# Shaping a nanobody against a bacterial phosphoesterase

The starting design was a 122-residue nanobody (VHH), directed at a bacterial phosphoesterase whose sequence here may represent a single domain.

Target sequence: MRIGVISDTHLPGYSNRLKKIVERYFSDVDLILHAGDLVDLGVLEVFGERPVKAVCGNMDPLSVRRVLPDRLILEIKGFRLGIMHGWGSGANLEEKLYSVLGPVDCLIYGHTHFPVNRKKEGVLFFNPGSALEKRYAPVNTVGILEIGEAITGNILKIEIEKEP

Starting nanobody: QVQLQESGGGSVQPGGSLTLSCAASGYAFKYLAMGWFRQAPGKENEGVAAINSSGGRTTYADSVKGRFTISRDNAKDTVYLRMNSLKPEDTAIYYCASALTANLRRELYDYWGQGTQVTVSS

Backbone model:
Amino acid sequence: MRIGVISDTHLPGYSNRLKKIVERYFSDVDLILHAGDLVDLGVLEVFGERPVKAVCGNMDPLSVRRVLPDRLILEIKGFRLGIMHGWGSGANLEEKLYSVLGPVDCLIYGHTHFPVNRKKEGVLFFNPGSALEKRYAPVNTVGILEIGEAITGNILKIEIEKEP
Amino acid sequence: QVQLQESGGGSVQPGGSLTLSCAASGYAFKYLAMGWFRQAPGKENEGVAAINSSGGRTTYADSVKGRFTISRDNAKDTVYLRMNSLKPEDTAIYYCASALTANLRRELYDYWGQGTQVTVSS
């Protein structure tokens, strides 16, 4: 099972650029997870008929927070995946998120705009980075999770040319 | 948060018709896809029909295509399931649910109603 993971899109609505990213990097995924900071629910239209789950983030307005939960637990092929955007300065963020989400096999988050793909004490910590925001991230990225006998992650650098 | 309440269930003879309604309360209905699911005694919960937030796309289980119609009225925050040509195998508790995308996969639905019974028997 392949899962497309995206975060921190920070868009006011539908975006052709985001549509191209989804078509190029998520064409063969079974599920899309958005780890927060959409800023407008219209962003979700770019995913089309692809199954989507999402959490809200710290920059999401009330119109988004009324629709999206602040955290999710998914059970997929016997694995527990916890998803929560994150908060604060980023110091000890993974420990704080784990204390909130509880025992999981994979902890998916955003907020920092820095991609993370690392295993610590049996938990895969996975942050896709920011798909579109430039000011706080060195590159734009998305993530892929593969779930089979184990969970593995991959961070993909976005190489679609920016529009003026 | 979204709260969902089904109505319109009841007993009907084979070949009969019923229309189920699901009233949503809360801010978000017009932004959500909606689905109808059913659970017959001793069976798994299964997807029946789904409709996207605008109403422009619908999806049906093969077992109900041509007999059931999902629709929505965003001004009334209500989704409907018109069920025609009902069969005994349509007997189930029917649930409405909401998600971000219209699909028949129950694990992708976030908010669920309490259900309404439909019974089809002679």

Residues are numbered sequentially along each chain, not by an antibody scheme. Every structure and binding outcome below was computed, and nothing was measured experimentally.

The nanobody made most of its contacts through CDR3. Its L100 nestled among target L44, K53, A54 and L68, and its T101 lay against target V52. Binder L108 rested on target P51 and K53, and that lysine also formed a salt bridge with binder D110 and a backbone hydrogen bond with binder E107. Binder R105 reached the backbone of target D30.

In CDR1, Y27 met target S63 and R66, A28 met target V67, and Y31 met target L41. In CDR2, R57 formed a salt bridge with target E49. Each variant was built on, and compared with, the current lead, initially this design.

## Y27S+L32D+T101W

For predicted binding to the target, Y27S+L32D+T101W was harmful. Binder Y27 had lain against target S63 and R66, L32 had grazed target V67, and T101 had touched target V52. The variant could not be placed reliably on the target. Losing a ring, putting a charge near a valine or crowding a strand could each have been responsible. The changes were dropped.

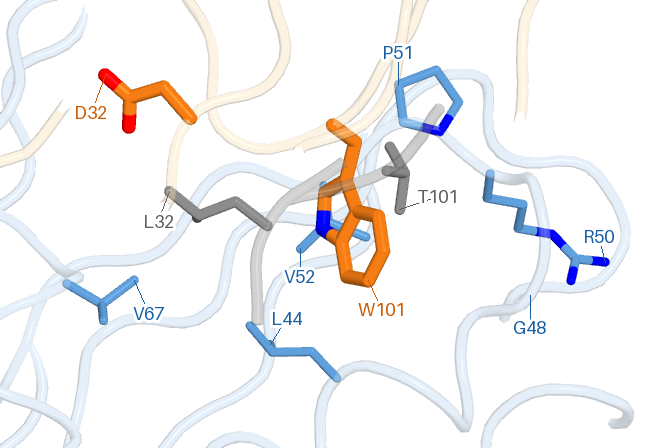
T101W and L32D near target V52 and V67, with old side chains gray, new ones orange and target residues blue. These views use one predicted model apiece and draw its polar contacts as dashes; a bond that most other predictions lack is treated as absent in the text.

## R105T

R105T probably made no difference to binding. The CDR3 arginine had hydrogen-bonded to the backbone of target D30, whereas the shorter threonine made no consistent contact. That bond apparently contributed little in this pose. The current lead kept its arginine.

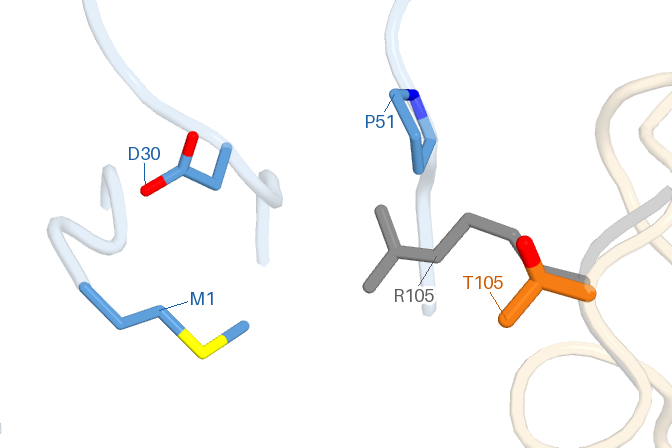
R105T with target M1, D30 and P51.

## L100K+T101V+D110L

In the computational screen, L100K+T101V+D110L was predicted to weaken binding, and no dependable pose emerged. These CDR3 changes put a charge where leucine had met target L44, A54 and L68, removed a hydroxyl beside target V52, and took away the salt-bridge partner of target K53. Their effects could not be separated, and none was kept.

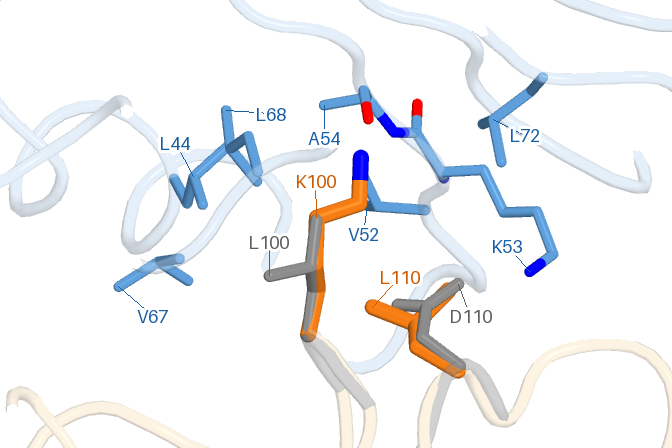
L100K and D110L, with the variant laid onto the earlier design's pose, near target L44, K53, A54 and L68.

## L100Y

The predicted effect of L100Y on binding, judged against the current lead, was a reduction. The CDR3 leucine had fitted between the target's helical L44 and its neighboring strand, but with tyrosine the complex had no trustworthy arrangement. A larger, rigid ring with a polar tip may not have suited that mostly nonpolar space. Leucine stayed.

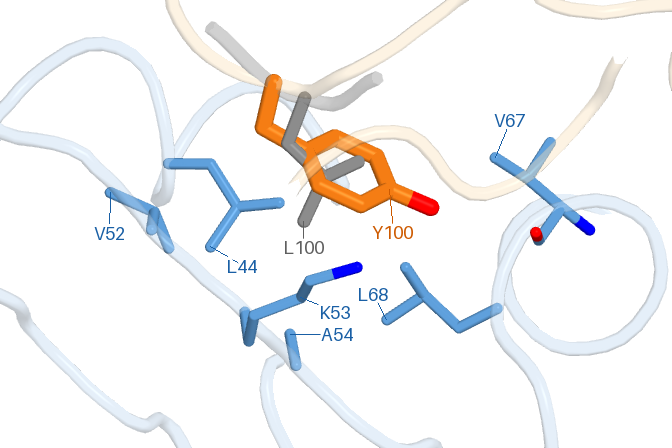
L100Y among target L44, V52, K53, A54, V67 and L68.

## Y31F

With Y31F, modelled binding held steady. Both rings at this CDR1 position leaned on target L41, which suggested that the contact relied on the ring and had little use for the hydroxyl. The change was not adopted.

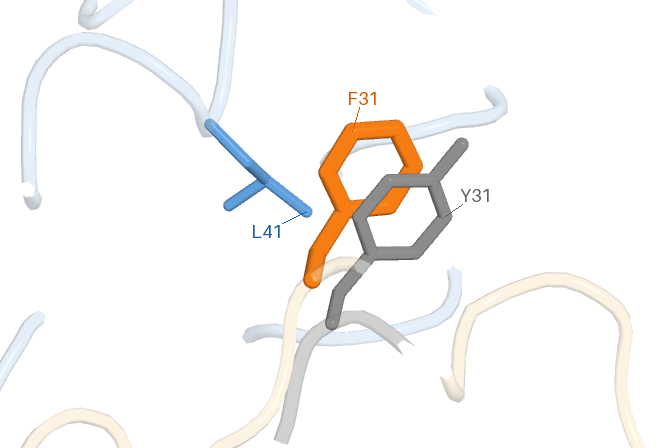
Y31F beside target L41.

## L108Y

L108Y seemed, in the models, to help binding greatly. The CDR3 leucine had rested on target P51 and K53, whereas tyrosine lay across target M1, L31 and P51. Its broad ring plausibly covered this hydrophobic patch more fully.

The pose also shifted, bringing in new CDR2 contacts. Binder N52 hydrogen-bonded to target E45, binder T59 did so to target E49, and binder R57 settled against target G48. Some of the gain may have come from this repositioning. The variant became the current lead.

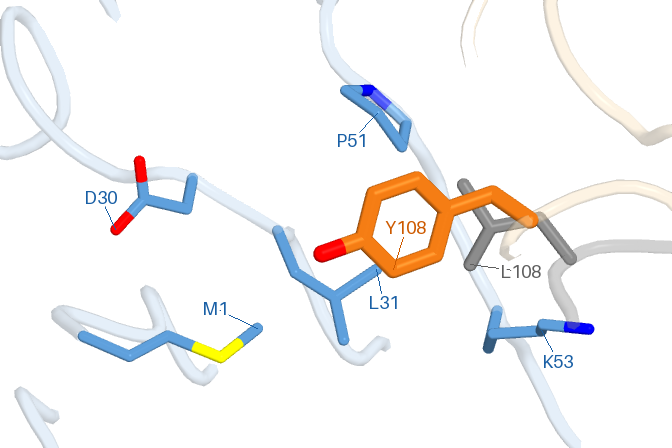
L108Y with target M1, D30, L31, P51 and K53.

## Y27F

For predicted binding, Y27F was detrimental. Phenylalanine preserved this CDR1 position's contact with target R66, so the local contacts did not explain the decline. Elsewhere, binder Y108 lost touch with target M1, perhaps reflecting a small change in seating. Tyrosine was retained.

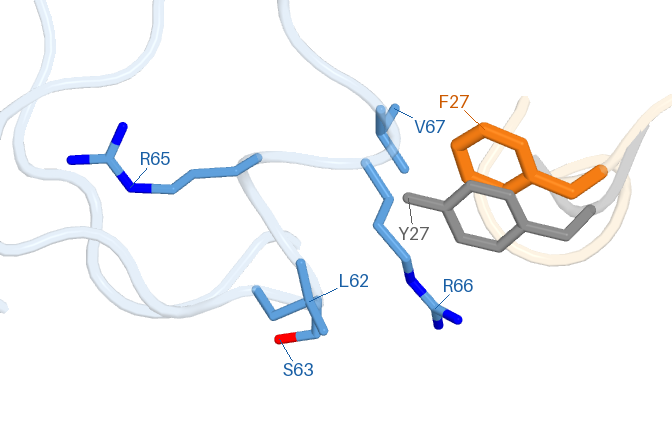
Y27F near target S63, R66 and V67.

## A102R

A102R probably left binding where it was. The CDR3 alanine had only brushed target E49, while arginine lay along it and formed a salt bridge. Meanwhile, binder R57 lost contact with target G48, and binder R105 with target P51. Those losses, or the cost of taking charged groups out of water, may have offset the new pairing. The current lead was unchanged.

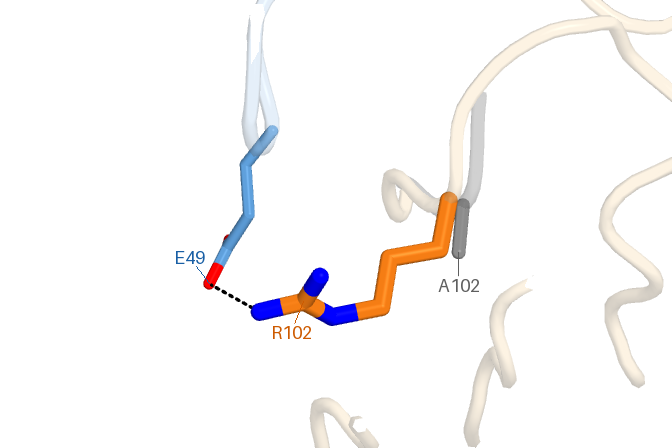
A102R beside target E49.

## L32W+S53T+A102R

L32W+S53T+A102R was predicted to strengthen binding. In CDR1, tryptophan made full contact with target V67, which leucine had merely grazed. In CDR2, threonine stayed as marginal to target E45 as serine had been, and R102 in CDR3 again paired with target E49. Contacts from binder Y27 to target R66 and from binder R57 to target G48 disappeared.

Since A102R alone had been neutral, better coverage of the valine was an appealing explanation, but no variant isolated L32W. All three changes passed into the current lead.

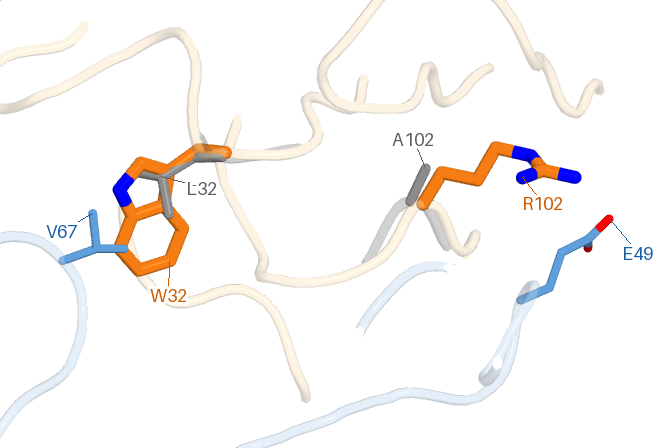
A102R and L32W with target E49 and V67.

## Y108I

Judged against the current lead, the computed effect of Y108I was a large reduction in binding. Isoleucine kept contact with target P51 and made a backbone hydrogen bond to target K53, but did not reach target M1 or L31. Binder N103 also left target P51, and a new hydrogen bond from binder T53 to target E45 did not compensate. Hydrophobicity without the ring's reach appeared insufficient, and tyrosine stayed.

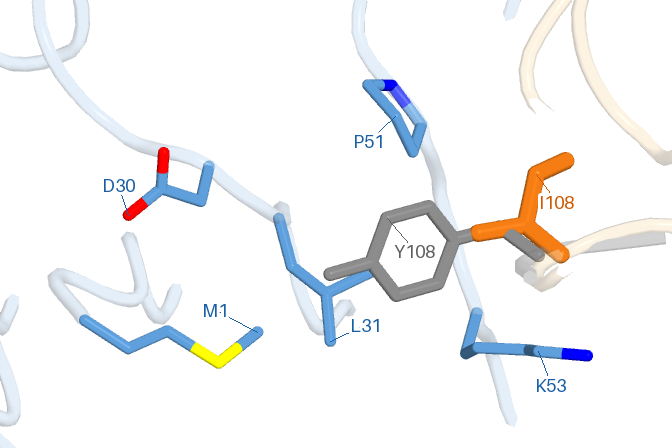
Y108I with target M1, L31, P51 and K53.

## N52S

With N52S, predicted binding worsened. The CDR2 asparagine had hydrogen-bonded to E45 on a target helix, while serine held no lasting contact. Although also polar, serine was probably too short to bridge the gap. The change was discarded.

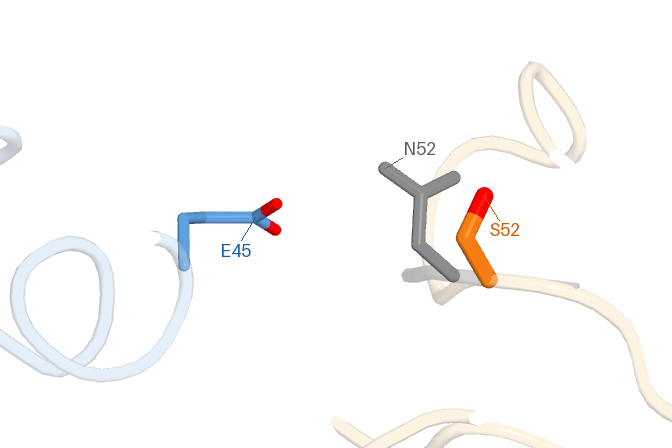
N52S beside target E45.

## L100S

L100S seemed to hurt modelled binding severely. In the current lead, this CDR3 leucine sat among target L44, V52, K53, A54 and L68, and with serine no credible pose was found. A small polar side chain would likely have left that greasy hollow unfilled. Leucine was kept.

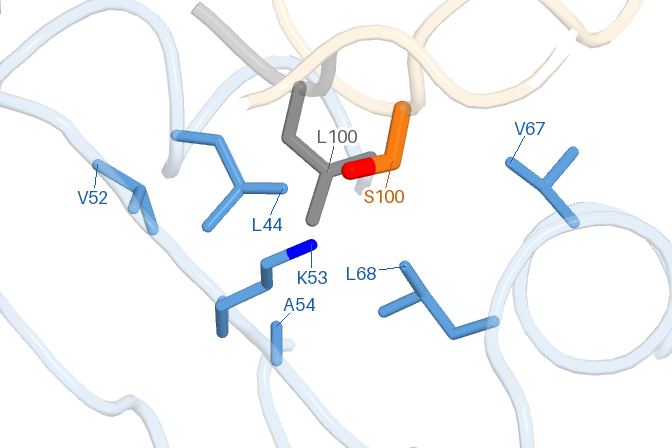
L100S among target L44, V52, K53, A54 and L68.

## Y108D

For predicted binding, Y108D was very harmful. The CDR3 tyrosine had covered target M1, L31 and P51, and the aspartate variant could not be positioned with any certainty. A short, charged side chain presumably offered this nonpolar patch little, and nearby target D30 may have repelled it. The change was not kept.

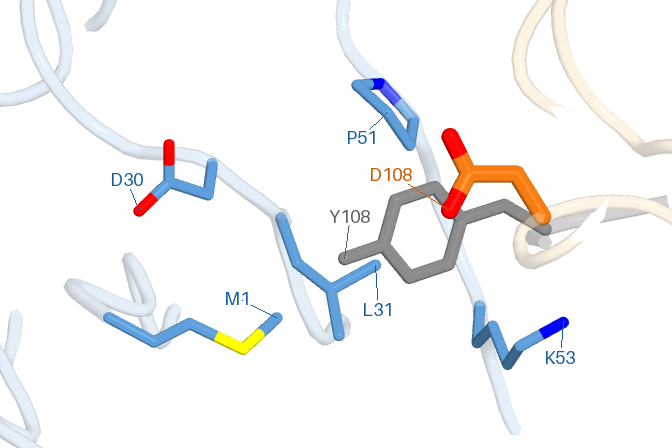
Y108D with target M1, D30, L31, P51 and K53.

## L100V

L100V probably impaired binding sharply. Leucine's contacts with target L44, V52, K53, A54 and L68 gave way to an unresolved pose. Valine is hydrophobic too, but it is shorter and branches closer to the backbone. Together with the tyrosine and serine results, this suggested that the site selected for shape as well as greasiness. Leucine remained.

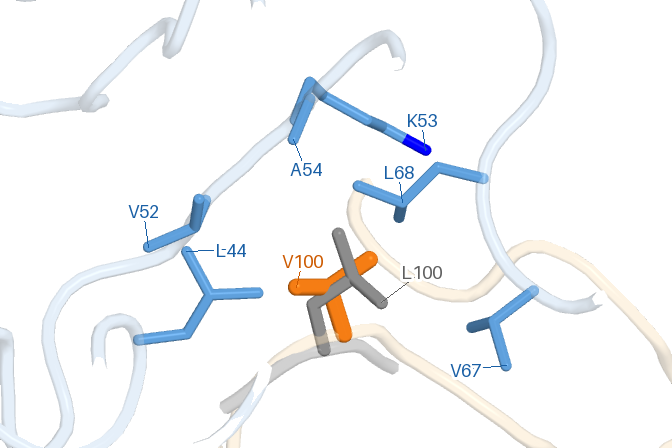
L100V among target L44, V52, K53, A54 and L68.

## N103F

In the screen, N103F was predicted to strengthen binding. The CDR3 asparagine had touched target P51, while phenylalanine spanned both P51 and E49. Aromatic rings sit well against proline and can also cover a glutamate's carbon stem, which may explain the gain.

Binder R105 regained its hydrogen bond to the backbone of target D30. Binder Y108 added side-chain contact and a backbone hydrogen bond with target K53, while binder L100 lost target A54. This variant became the current lead.

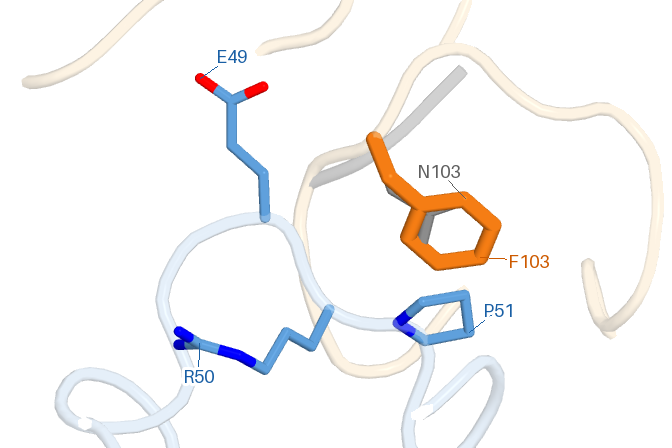
N103F with target E49, R50 and P51.

## The resulting design

The best design overall carried L32W+S53T+A102R+N103F+L108Y. It was predicted to bind far better than the starting nanobody, and its interface was modelled with confidence.

Final nanobody: QVQLQESGGGSVQPGGSLTLSCAASGYAFKYWAMGWFRQAPGKENEGVAAINTSGGRTTYADSVKGRFTISRDNAKDTVYLRMNSLKPEDTAIYYCASALTRFLRREYYDYWGQGTQVTVSS

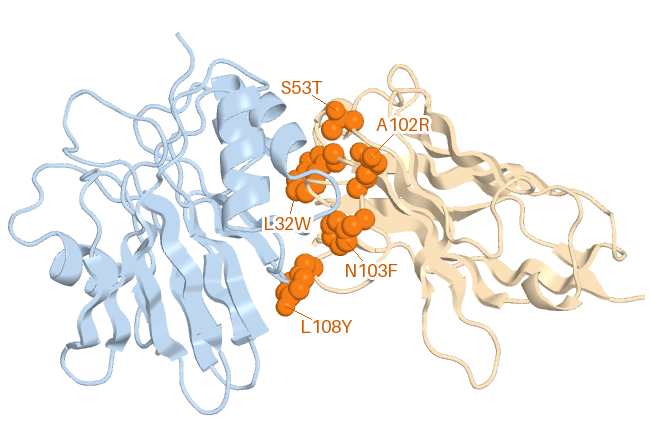
The whole final complex, with the target pale blue, the binder pale orange and side chains that differ from the start as orange spheres.

## What this target wants from a binder

The predictions favored an interface carried by CDR3. Binder position 100 needed leucine among target L44, V52 and L68, and position 108 did best with tyrosine across target M1, L31 and P51. Phenylalanine at 103 added cover over target E49 and P51. In CDR1, either ring tried at 31 suited target L41, and tryptophan at 32 lay against target V67, though its own contribution was not established.

Polar contacts surrounded this core in the final model: binder T59 and R102 with target E49, binder T101 with the backbone of target R50, binder R105 with target D30, and binder D110 with target K53. The models also preferred N52 to serine and Y27 to phenylalanine in the binder, although neither was among the final design's main contacts.

The predictions argued against smaller, bulkier or polar replacements at 100, against giving up the ring at 108, and against assuming that an extra salt bridge would help by itself.